# Minibinder design against the BRO family, N-terminal domain protein

Target, the BRO family, N-terminal domain protein: MEIVGKVIFMGHILPVYDSLDKPLFKASDVANIIDYSDGNVWKMLEMCEADEKLNLPLVVAGQRRSVSFVTETGLYNVLSQSRKPIARAWRRIIHEELITLRKTRGKNIAEQFEDWDNQADTIFFDEETGMMMQSVTVAGGDVEQIPLF

Starting binder: SNPYFELYRGMSEQQIMADYERRHAELEARAAKLGLSPKEFDEVYADELDMMLDGIVMAIRANQ

Predicted starting complex, target first:
Amino acid sequence: MEIVGKVIFMGHILPVYDSLDKPLFKASDVANIIDYSDGNVWKMLEMCEADEKLNLPLVVAGQRRSVSFVTETGLYNVLSQSRKPIARAWRRIIHEELITLRKTRGKNIAEQFEDWDNQADTIFFDEETGMMMQSVTVAGGDVEQIPLF
Amino acid sequence: SNPYFELYRGMSEQQIMADYERRHAELEARAAKLGLSPKEFDEVYADELDMMLDGIVMAIRANQ
């Protein structure tokens, strides 16, 4: 089970496991973001349907143990049930952050390397959104505009 | 322009998070004084919370 990306927002890091197209999120990482206590991760997981969570055997600190994960849908359901301010903030951004990770990782290495060598000319401030944007060439030669972060 | 973007521009994410949680708590206190349910809180303050979070996202991306 490998980390294939991460979302960083408001002092928290959410690693993305397995794949960008069908990501898994470690239950303890999600619980930490929305401030569930260490002993209450199981209560958080009760918000997920059976097909929105799974346990996987992983090696942690040299010892094999069962680690809980949630799917992308499970993540949305957990965030949606929380009334905590941080959960509201993460609900606001998480969908677009995952789309951005897919788009920036969907390019082959050569295309990303060439684009980044010349990216000073492709970065601009979008006054309508107030965001720093980048024009990115994707497979097939189309140009997309994405938030830098 | 978004006033929260201007407010948070140049702040660290830790500072932004602390200010956001303080402002959220102020809205919760105001709602409690008015007797609003959690659903009514969401409806009454949706626009302010959306503007705040939009500004936060803008500020965080501009700081990177």

All structures and binding outcomes here were computed, not measured.

## The Phe9 and Pro85 patches

Step 1 made Arg23→Lys + His24→Phe + Ile60→Arg in the binder. His24 had rested on target Pro85 and Ile60 on target Phe9, while Arg23 had no lasting partner. With these mutations, binding was predicted to strengthen greatly, and the variant became the current lead. Phe24 covered target Pro85 and Arg88, and Arg60 reached the target's Ile8 backbone, Ile93 and Glu97. Arginine's combination of hydrogen bond, packing and salt bridge probably helped, as might the larger ring, though no mutation was tested alone.

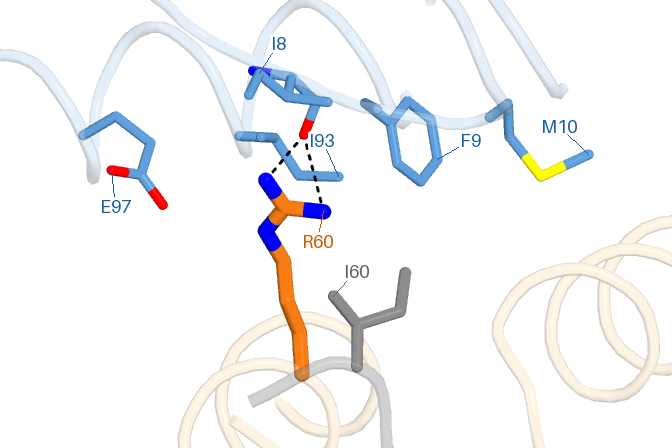
Ile60→Arg, with the old side chain gray, the new one orange, and target Ile8, Phe9, Met10, Ile93 and Glu97 blue. Here and below, any dashes link polar atoms that lie close in one sampled model; the description keeps to bonds found in a majority of the models.

Step 2 tried Gln14→Trp + Glu21→Val + Asp42→Ser. Gln14 had grazed target Met10, Glu21 had touched target Pro85, and Asp42 had paired with target Arg88. The modelled complex bound less tightly than with the current lead. Trp14 found a patch including target Trp116 and Phe149, Val21 met target Ile86 and Phe125, and Ser42 hydrogen-bonded to Arg88. Losing salt bridges to target Arg88 and Arg92, and some of binder Met17's packing, may have outweighed these gains.

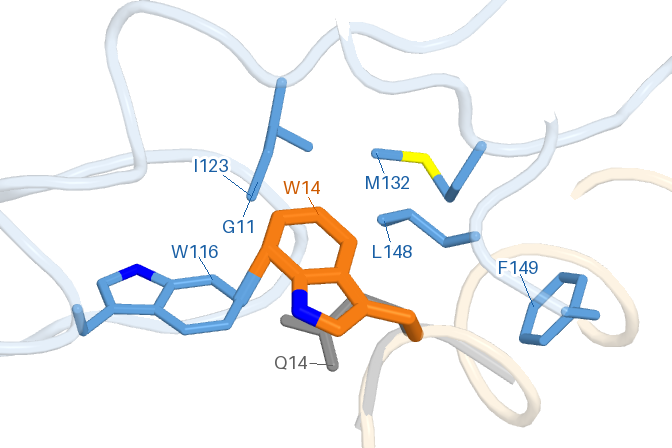
Gln14→Trp among target Gly11, Trp116, Ile123, Met132, Leu148 and Phe149.

## The helix from Pro85 to Thr100

Step 3 introduced Phe24→Ile + Asp42→Gly + Arg61→Tyr. Phe24 and Asp42 had shared target Arg88, and Arg61 had bonded to target Glu96 and Thr100. The predicted effect was much weaker binding. No reliable pose emerged, so the removal of two salt bridges was only a plausible cause.

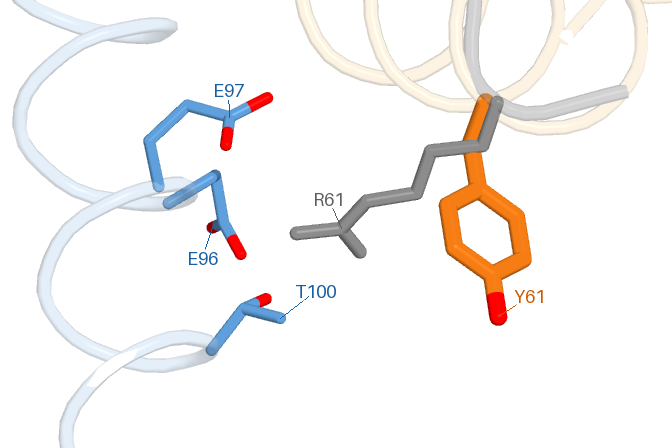
Arg61→Tyr overlaid on the lead's pose, beside target Glu96, Glu97 and Thr100.

Step 4 combined Tyr20→His + Glu21→Lys + Leu53→Phe + Arg61→Pro. The first two had touched target Pro85, Leu53 had nestled among target Arg88, Ala89 and Arg92, and Arg61 had held target Glu96. Introducing them gave far looser predicted binding. The binder shifted: His20 bonded to the target's Ile86 backbone and Lys21 to its Asp35, but Phe53 lost Arg92 and Pro61 had no partner. Proline could not replace arginine's bonds and may have disturbed the third helix.

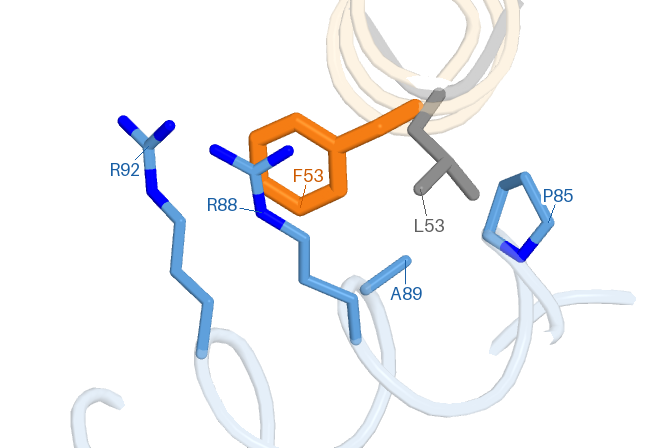
Leu53→Phe against target Pro85, Arg88, Ala89 and Arg92.

## The Met10 loop

Step 5 applied Glu13→Ala + Met17→Val + Phe41→Tyr + Asp42→Ile. Glu13 had hydrogen-bonded to the target's Met10 backbone, and Met17 had spanned target Phe9, Met10, Ile86 and Ala89. Phe41 had brushed target Arg88, Asp42's partner. In predicted binding, the variant was far inferior to the current lead. Its placement was uncertain, but shorter side chains at 13 and 17 may have loosened the hold on the loop.

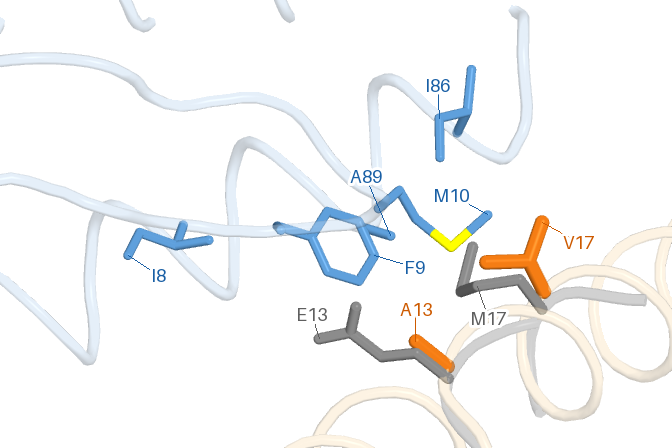
Met17→Val + Glu13→Ala overlaid near target Phe9, Met10, Ile86 and Ala89.

Step 6 made Glu13→Trp + Gln14→Leu + Phe24→Ile + Asp54→Gln. Glu13 and Gln14 had faced target Met10, Phe24 had covered target Pro85, and Asp54 had paired with target Arg92. This binder was expected to stick far worse than the current lead. It had no dependable pose, and crowding at the loop or the lost charge at 54 could have contributed.

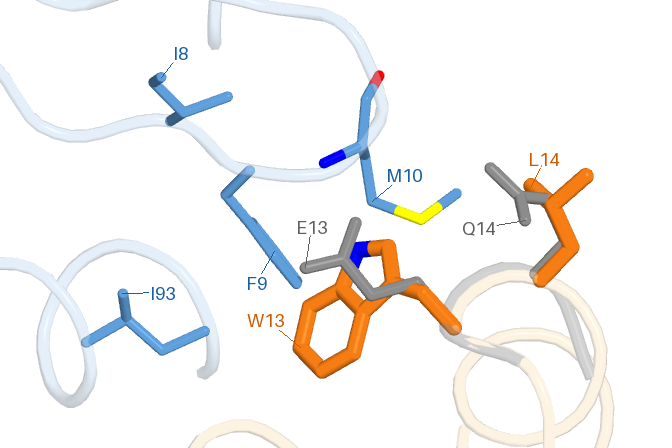
Glu13→Trp + Gln14→Leu overlaid near target Ile8, Phe9, Met10 and Ile93.

## Around Pro85, Arg88 and Arg92

Step 7 tried Glu13→Pro + Tyr20→Val + Pro38→Ala + Leu53→Pro. Glu13 and Tyr20 had bonded to the target backbone at Met10 and Pro85, Pro38 had skimmed target Arg83, and Leu53 had lain against target Ala89. Binding was predicted to weaken sharply, with no clear docking position. Proline lacks the amide hydrogen that helices rely on, so both contacting helices may have suffered.

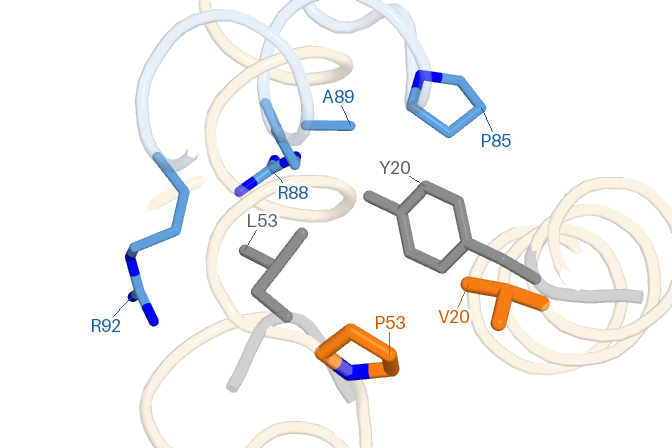
Leu53→Pro + Tyr20→Val overlaid beside target Pro85, Arg88, Ala89 and Arg92.

Step 8 introduced Tyr20→Gly + Leu53→Phe + Arg60→Lys, at residues whose target partners had included Pro85, Ala89 and Glu97, respectively. The complex was computed to bind far less tightly than with the current lead. Its geometry was unresolved. Glycine offers no side chain for packing and lysine has fewer hydrogen-bond donors than arginine, and either might have mattered.

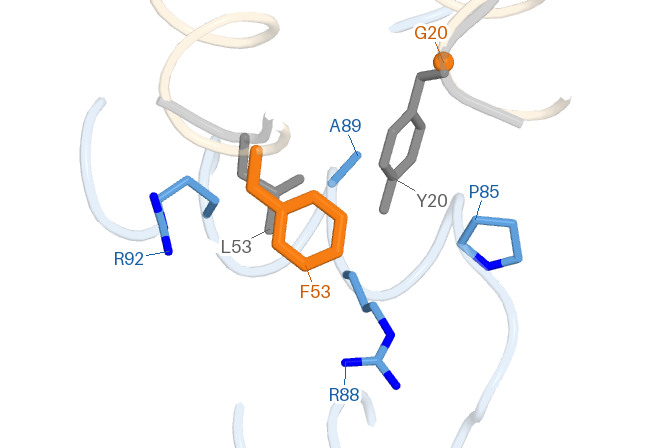
Leu53→Phe + Tyr20→Gly overlaid beside target Pro85, Arg88, Ala89 and Arg92.

Step 9 combined Glu21→Asp + Phe41→Val + Asp54→Thr. Glu21 had leaned on target Pro85, Phe41 had grazed target Arg88, and Asp54 had bridged to target Arg92. The expected effect was much weaker binding. No trustworthy pose resulted, perhaps because a salt bridge was gone and the β-branched valine and threonine suit helices poorly.

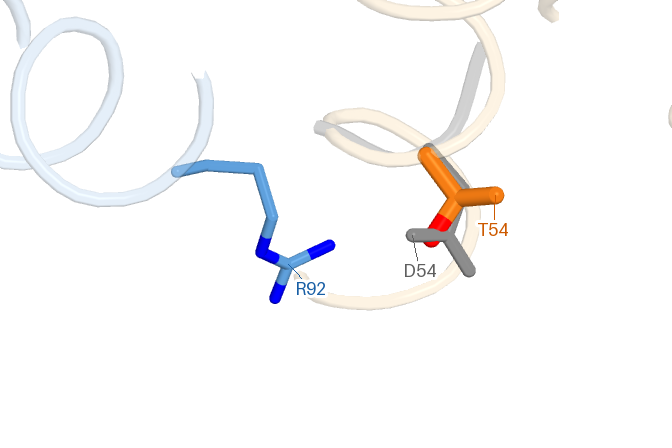
Asp54→Thr overlaid next to target Arg92.

Step 10 applied Tyr20→Arg + Asp42→Glu + Leu53→Pro. Tyr20 had held target Pro85, and the other two had shared target Arg88. Introducing these gave far looser modelled binding, without a settled pose. A mid-helix proline and a new positive charge near the target's arginines were both plausible liabilities.

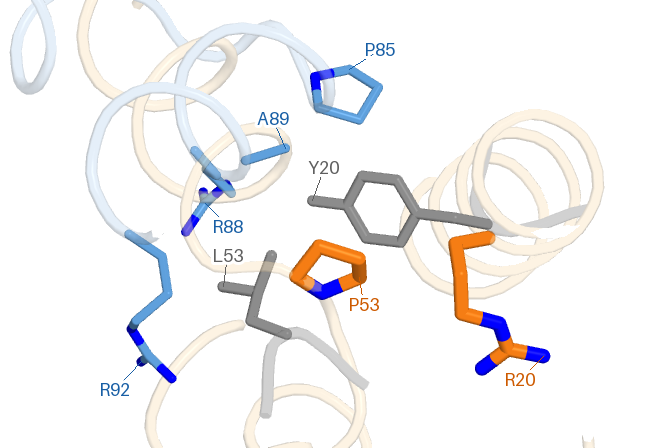
Tyr20→Arg + Leu53→Pro overlaid beside target Pro85, Arg88, Ala89 and Arg92.

Step 11 made Tyr8→Trp + Gln15→Glu + Tyr20→Phe + Arg22→Lys. Only Tyr20 had steadily touched the target, resting on its Pro85 and hydrogen-bonding to that backbone. In predicted binding, the variant fell far below the current lead. Phe20 kept the packing without the bond, and the other three stayed out of contact. The pose shifted, and binder Met17 lost target Phe9 and Ala89. The contacts did not reveal which mutation was responsible.

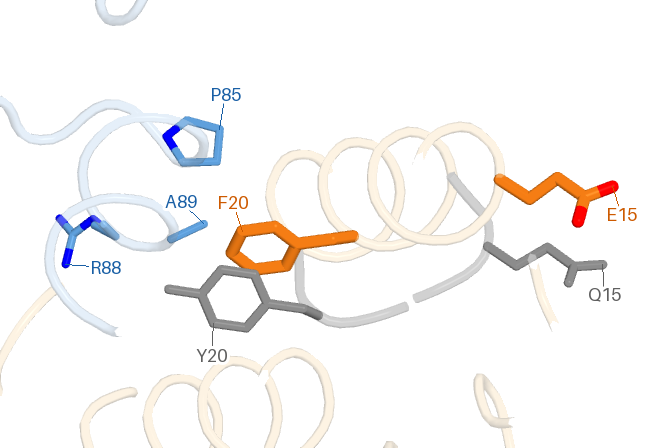
Tyr20→Phe + Gln15→Glu, with target Pro85, Arg88 and Ala89.

Step 12 tried Phe41→Pro + Leu49→Val + Asp54→Asn + Arg61→Lys. The first two had only brushed target Arg88, while Asp54 had paired with target Arg92 and Arg61 with target Glu96. This binder was predicted to stick far worse than the current lead and could not be placed reliably. A helical proline and the neutralised Asp54 were possible causes.

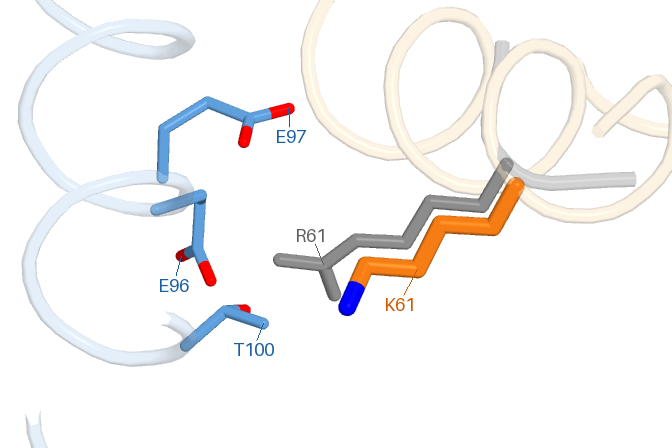
Arg61→Lys overlaid near target Glu96, Glu97 and Thr100.

Step 13 introduced Pro3→Lys + Tyr20→Phe + Leu34→Lys + Ala46→Lys. Only Tyr20 had a lasting contact, with target Pro85. Binding was predicted to strengthen, and the variant became the current lead. Phe20 stayed on Pro85, binder Gln14 settled against target Met10, and the lysines found no steady partners. These contacts did not explain the gain. Since step 11 also contained Tyr20→Phe, the accompanying mutations apparently mattered, perhaps through the binder's fold or surface charge.

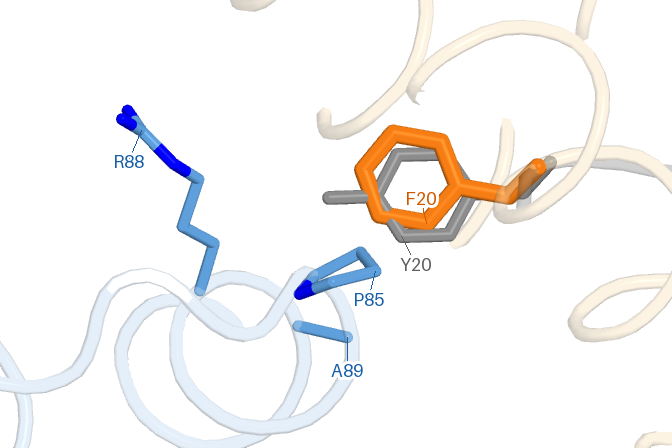
Tyr20→Phe, with target Pro85, Arg88 and Ala89.

## Between Phe9 and Ala89

Step 14 combined Glu13→Phe + Met17→Phe + Asp54→Gln. Glu13 and Met17 had both engaged target Phe9 and Met10, and Asp54 had paired with target Arg92. The modelled complex bound far less tightly than with the current lead and had no clear arrangement. Two rigid rings may have fitted poorly where flexible chains had been, compounding the lost salt bridge.

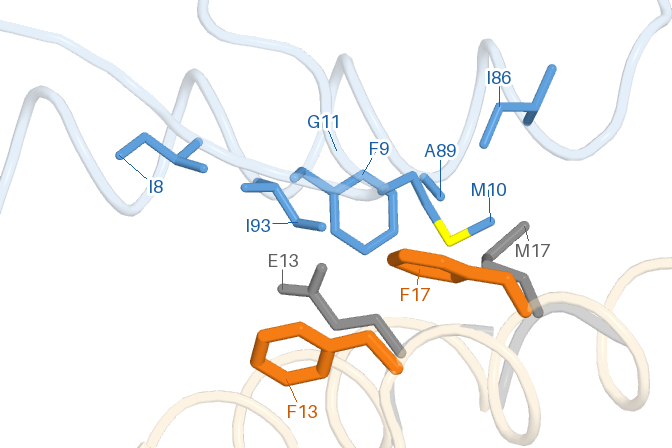
Met17→Phe + Glu13→Phe overlaid near target Phe9, Met10, Ile86 and Ala89.

Step 15 applied Met17→Ile + Phe24→Gln + Leu49→Asp. Met17 had stretched from target Phe9 to Ala89, Phe24 had covered target Pro85 and Arg88, and Leu49 had skimmed that arginine. The computed effect was much weaker binding, with placement unresolved. Branching at 17 and polar groups at 24 and 49 may have disrupted the binder's nonpolar face.

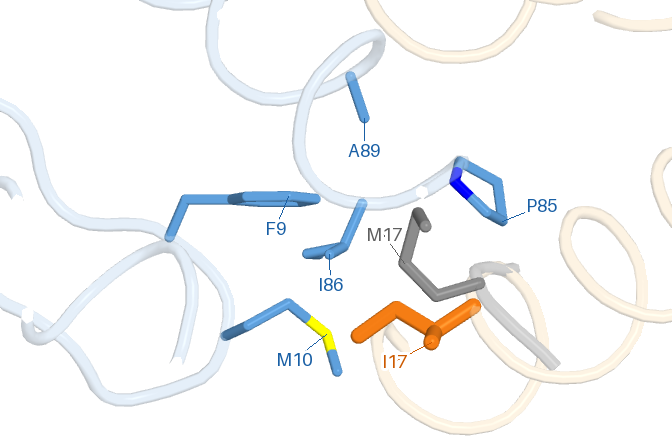
Met17→Ile overlaid among target Phe9, Met10, Pro85, Ile86 and Ala89.

Step 16 made Glu13→Arg + Leu53→Phe + Arg61→Val, at residues whose target partners had included Met10, Ala89 and Glu96, respectively. Introducing them gave far looser predicted binding and no credible pose. Valine could not reproduce Arg61's polar bonds, and phenylalanine may have been too bulky at 53.

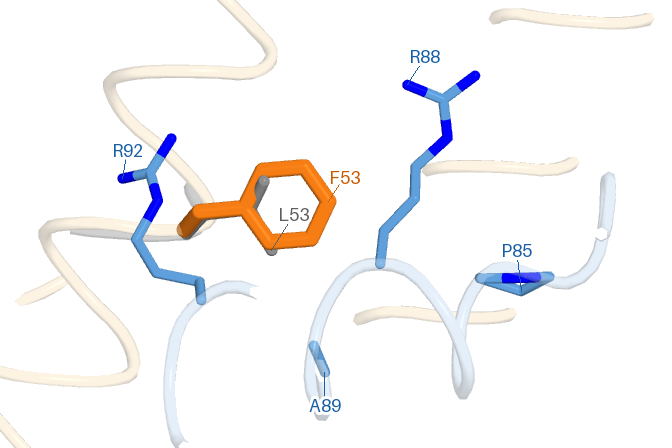
Leu53→Phe overlaid beside target Pro85, Arg88, Ala89 and Arg92.

Step 17 tried Met17→Gln + Phe41→Tyr + Leu53→Phe. Met17 and Leu53 had both touched target Ala89, and Phe41 had grazed target Arg88. In expected binding, the variant was far inferior to the current lead. Its pose was uncertain, but added polarity and bulk may have spoiled the fit around Ala89.

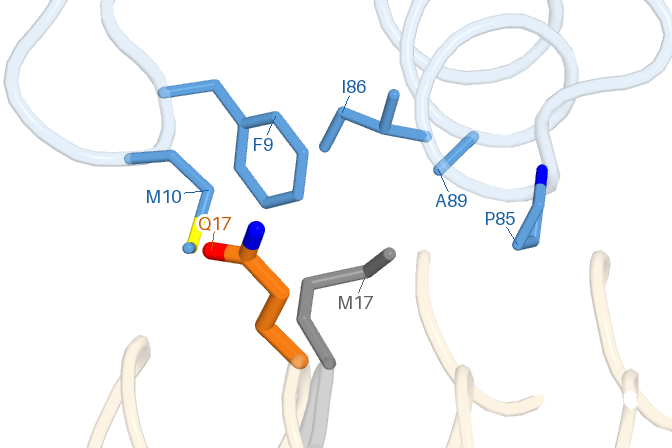
Met17→Gln overlaid among target Phe9, Met10, Pro85, Ile86 and Ala89.

Step 18 introduced Met17→Val + Phe20→Tyr + Phe24→Tyr + Asp42→Arg. Met17 had reached target Ala89, both rings had rested on target Pro85, and Asp42 had paired with target Arg88. This binder was predicted to stick worse than the current lead. Tyr20 regained its backbone bond to Pro85, but Val17 lost Ala89, Tyr24 lost Arg88, and Arg42 put a like charge beside Arg88. Thinner packing and repulsion probably outweighed the restored bond.

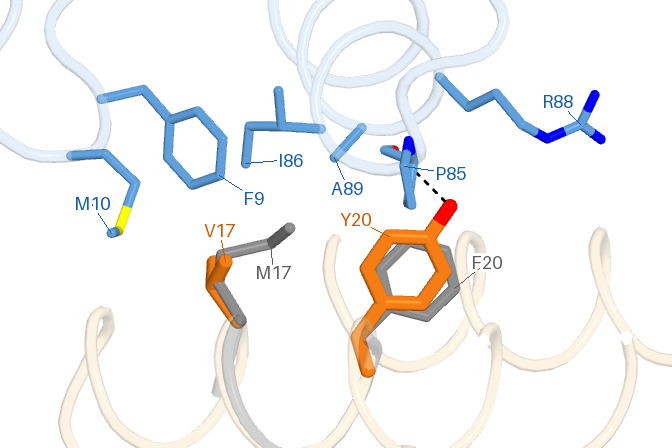
Met17→Val + Phe20→Tyr among target Phe9, Met10, Pro85, Ile86, Arg88 and Ala89.

## The whole interface

The best design came from step 13 and was predicted to bind far better than the start, with a confidently modelled interface. It carried Arg23→Lys + His24→Phe + Ile60→Arg from step 1, along with Pro3→Lys + Tyr20→Phe + Leu34→Lys + Ala46→Lys.

Final binder: SNKYFELYRGMSEQQIMADFERKFAELEARAAKKGLSPKEFDEVYKDELDMMLDGIVMARRANQ

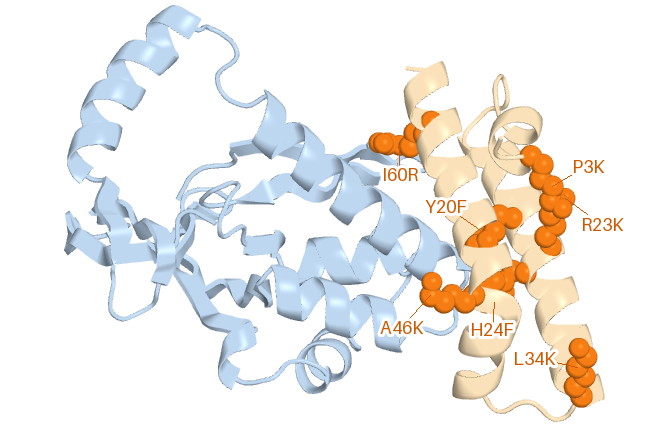
The final complex, with the target pale blue, the binder pale orange, and side chains changed from the start as orange spheres.

Because mutations always came in groups, preferences at single positions remained inferences. On the binder's second helix, the predictions favored Glu13 bonding to the target's Met10 backbone, a flexible, nonpolar Met17 linking target Phe9 and Met10 to Ile86 and Ala89, and aromatic rings at 20 and 24 over target Pro85.

On the third helix, they favored Leu53 against target Ala89, flanked by complementary charges: Asp42 for target Arg88, Asp50 and Asp54 for target Arg92, and Arg60 and Arg61 for target Glu97 and Glu96. They disfavored variants that put proline within the contacting helices, placed phenylalanine at 53, replaced Met17 or Arg61, or removed the negative charge at 42 or 54.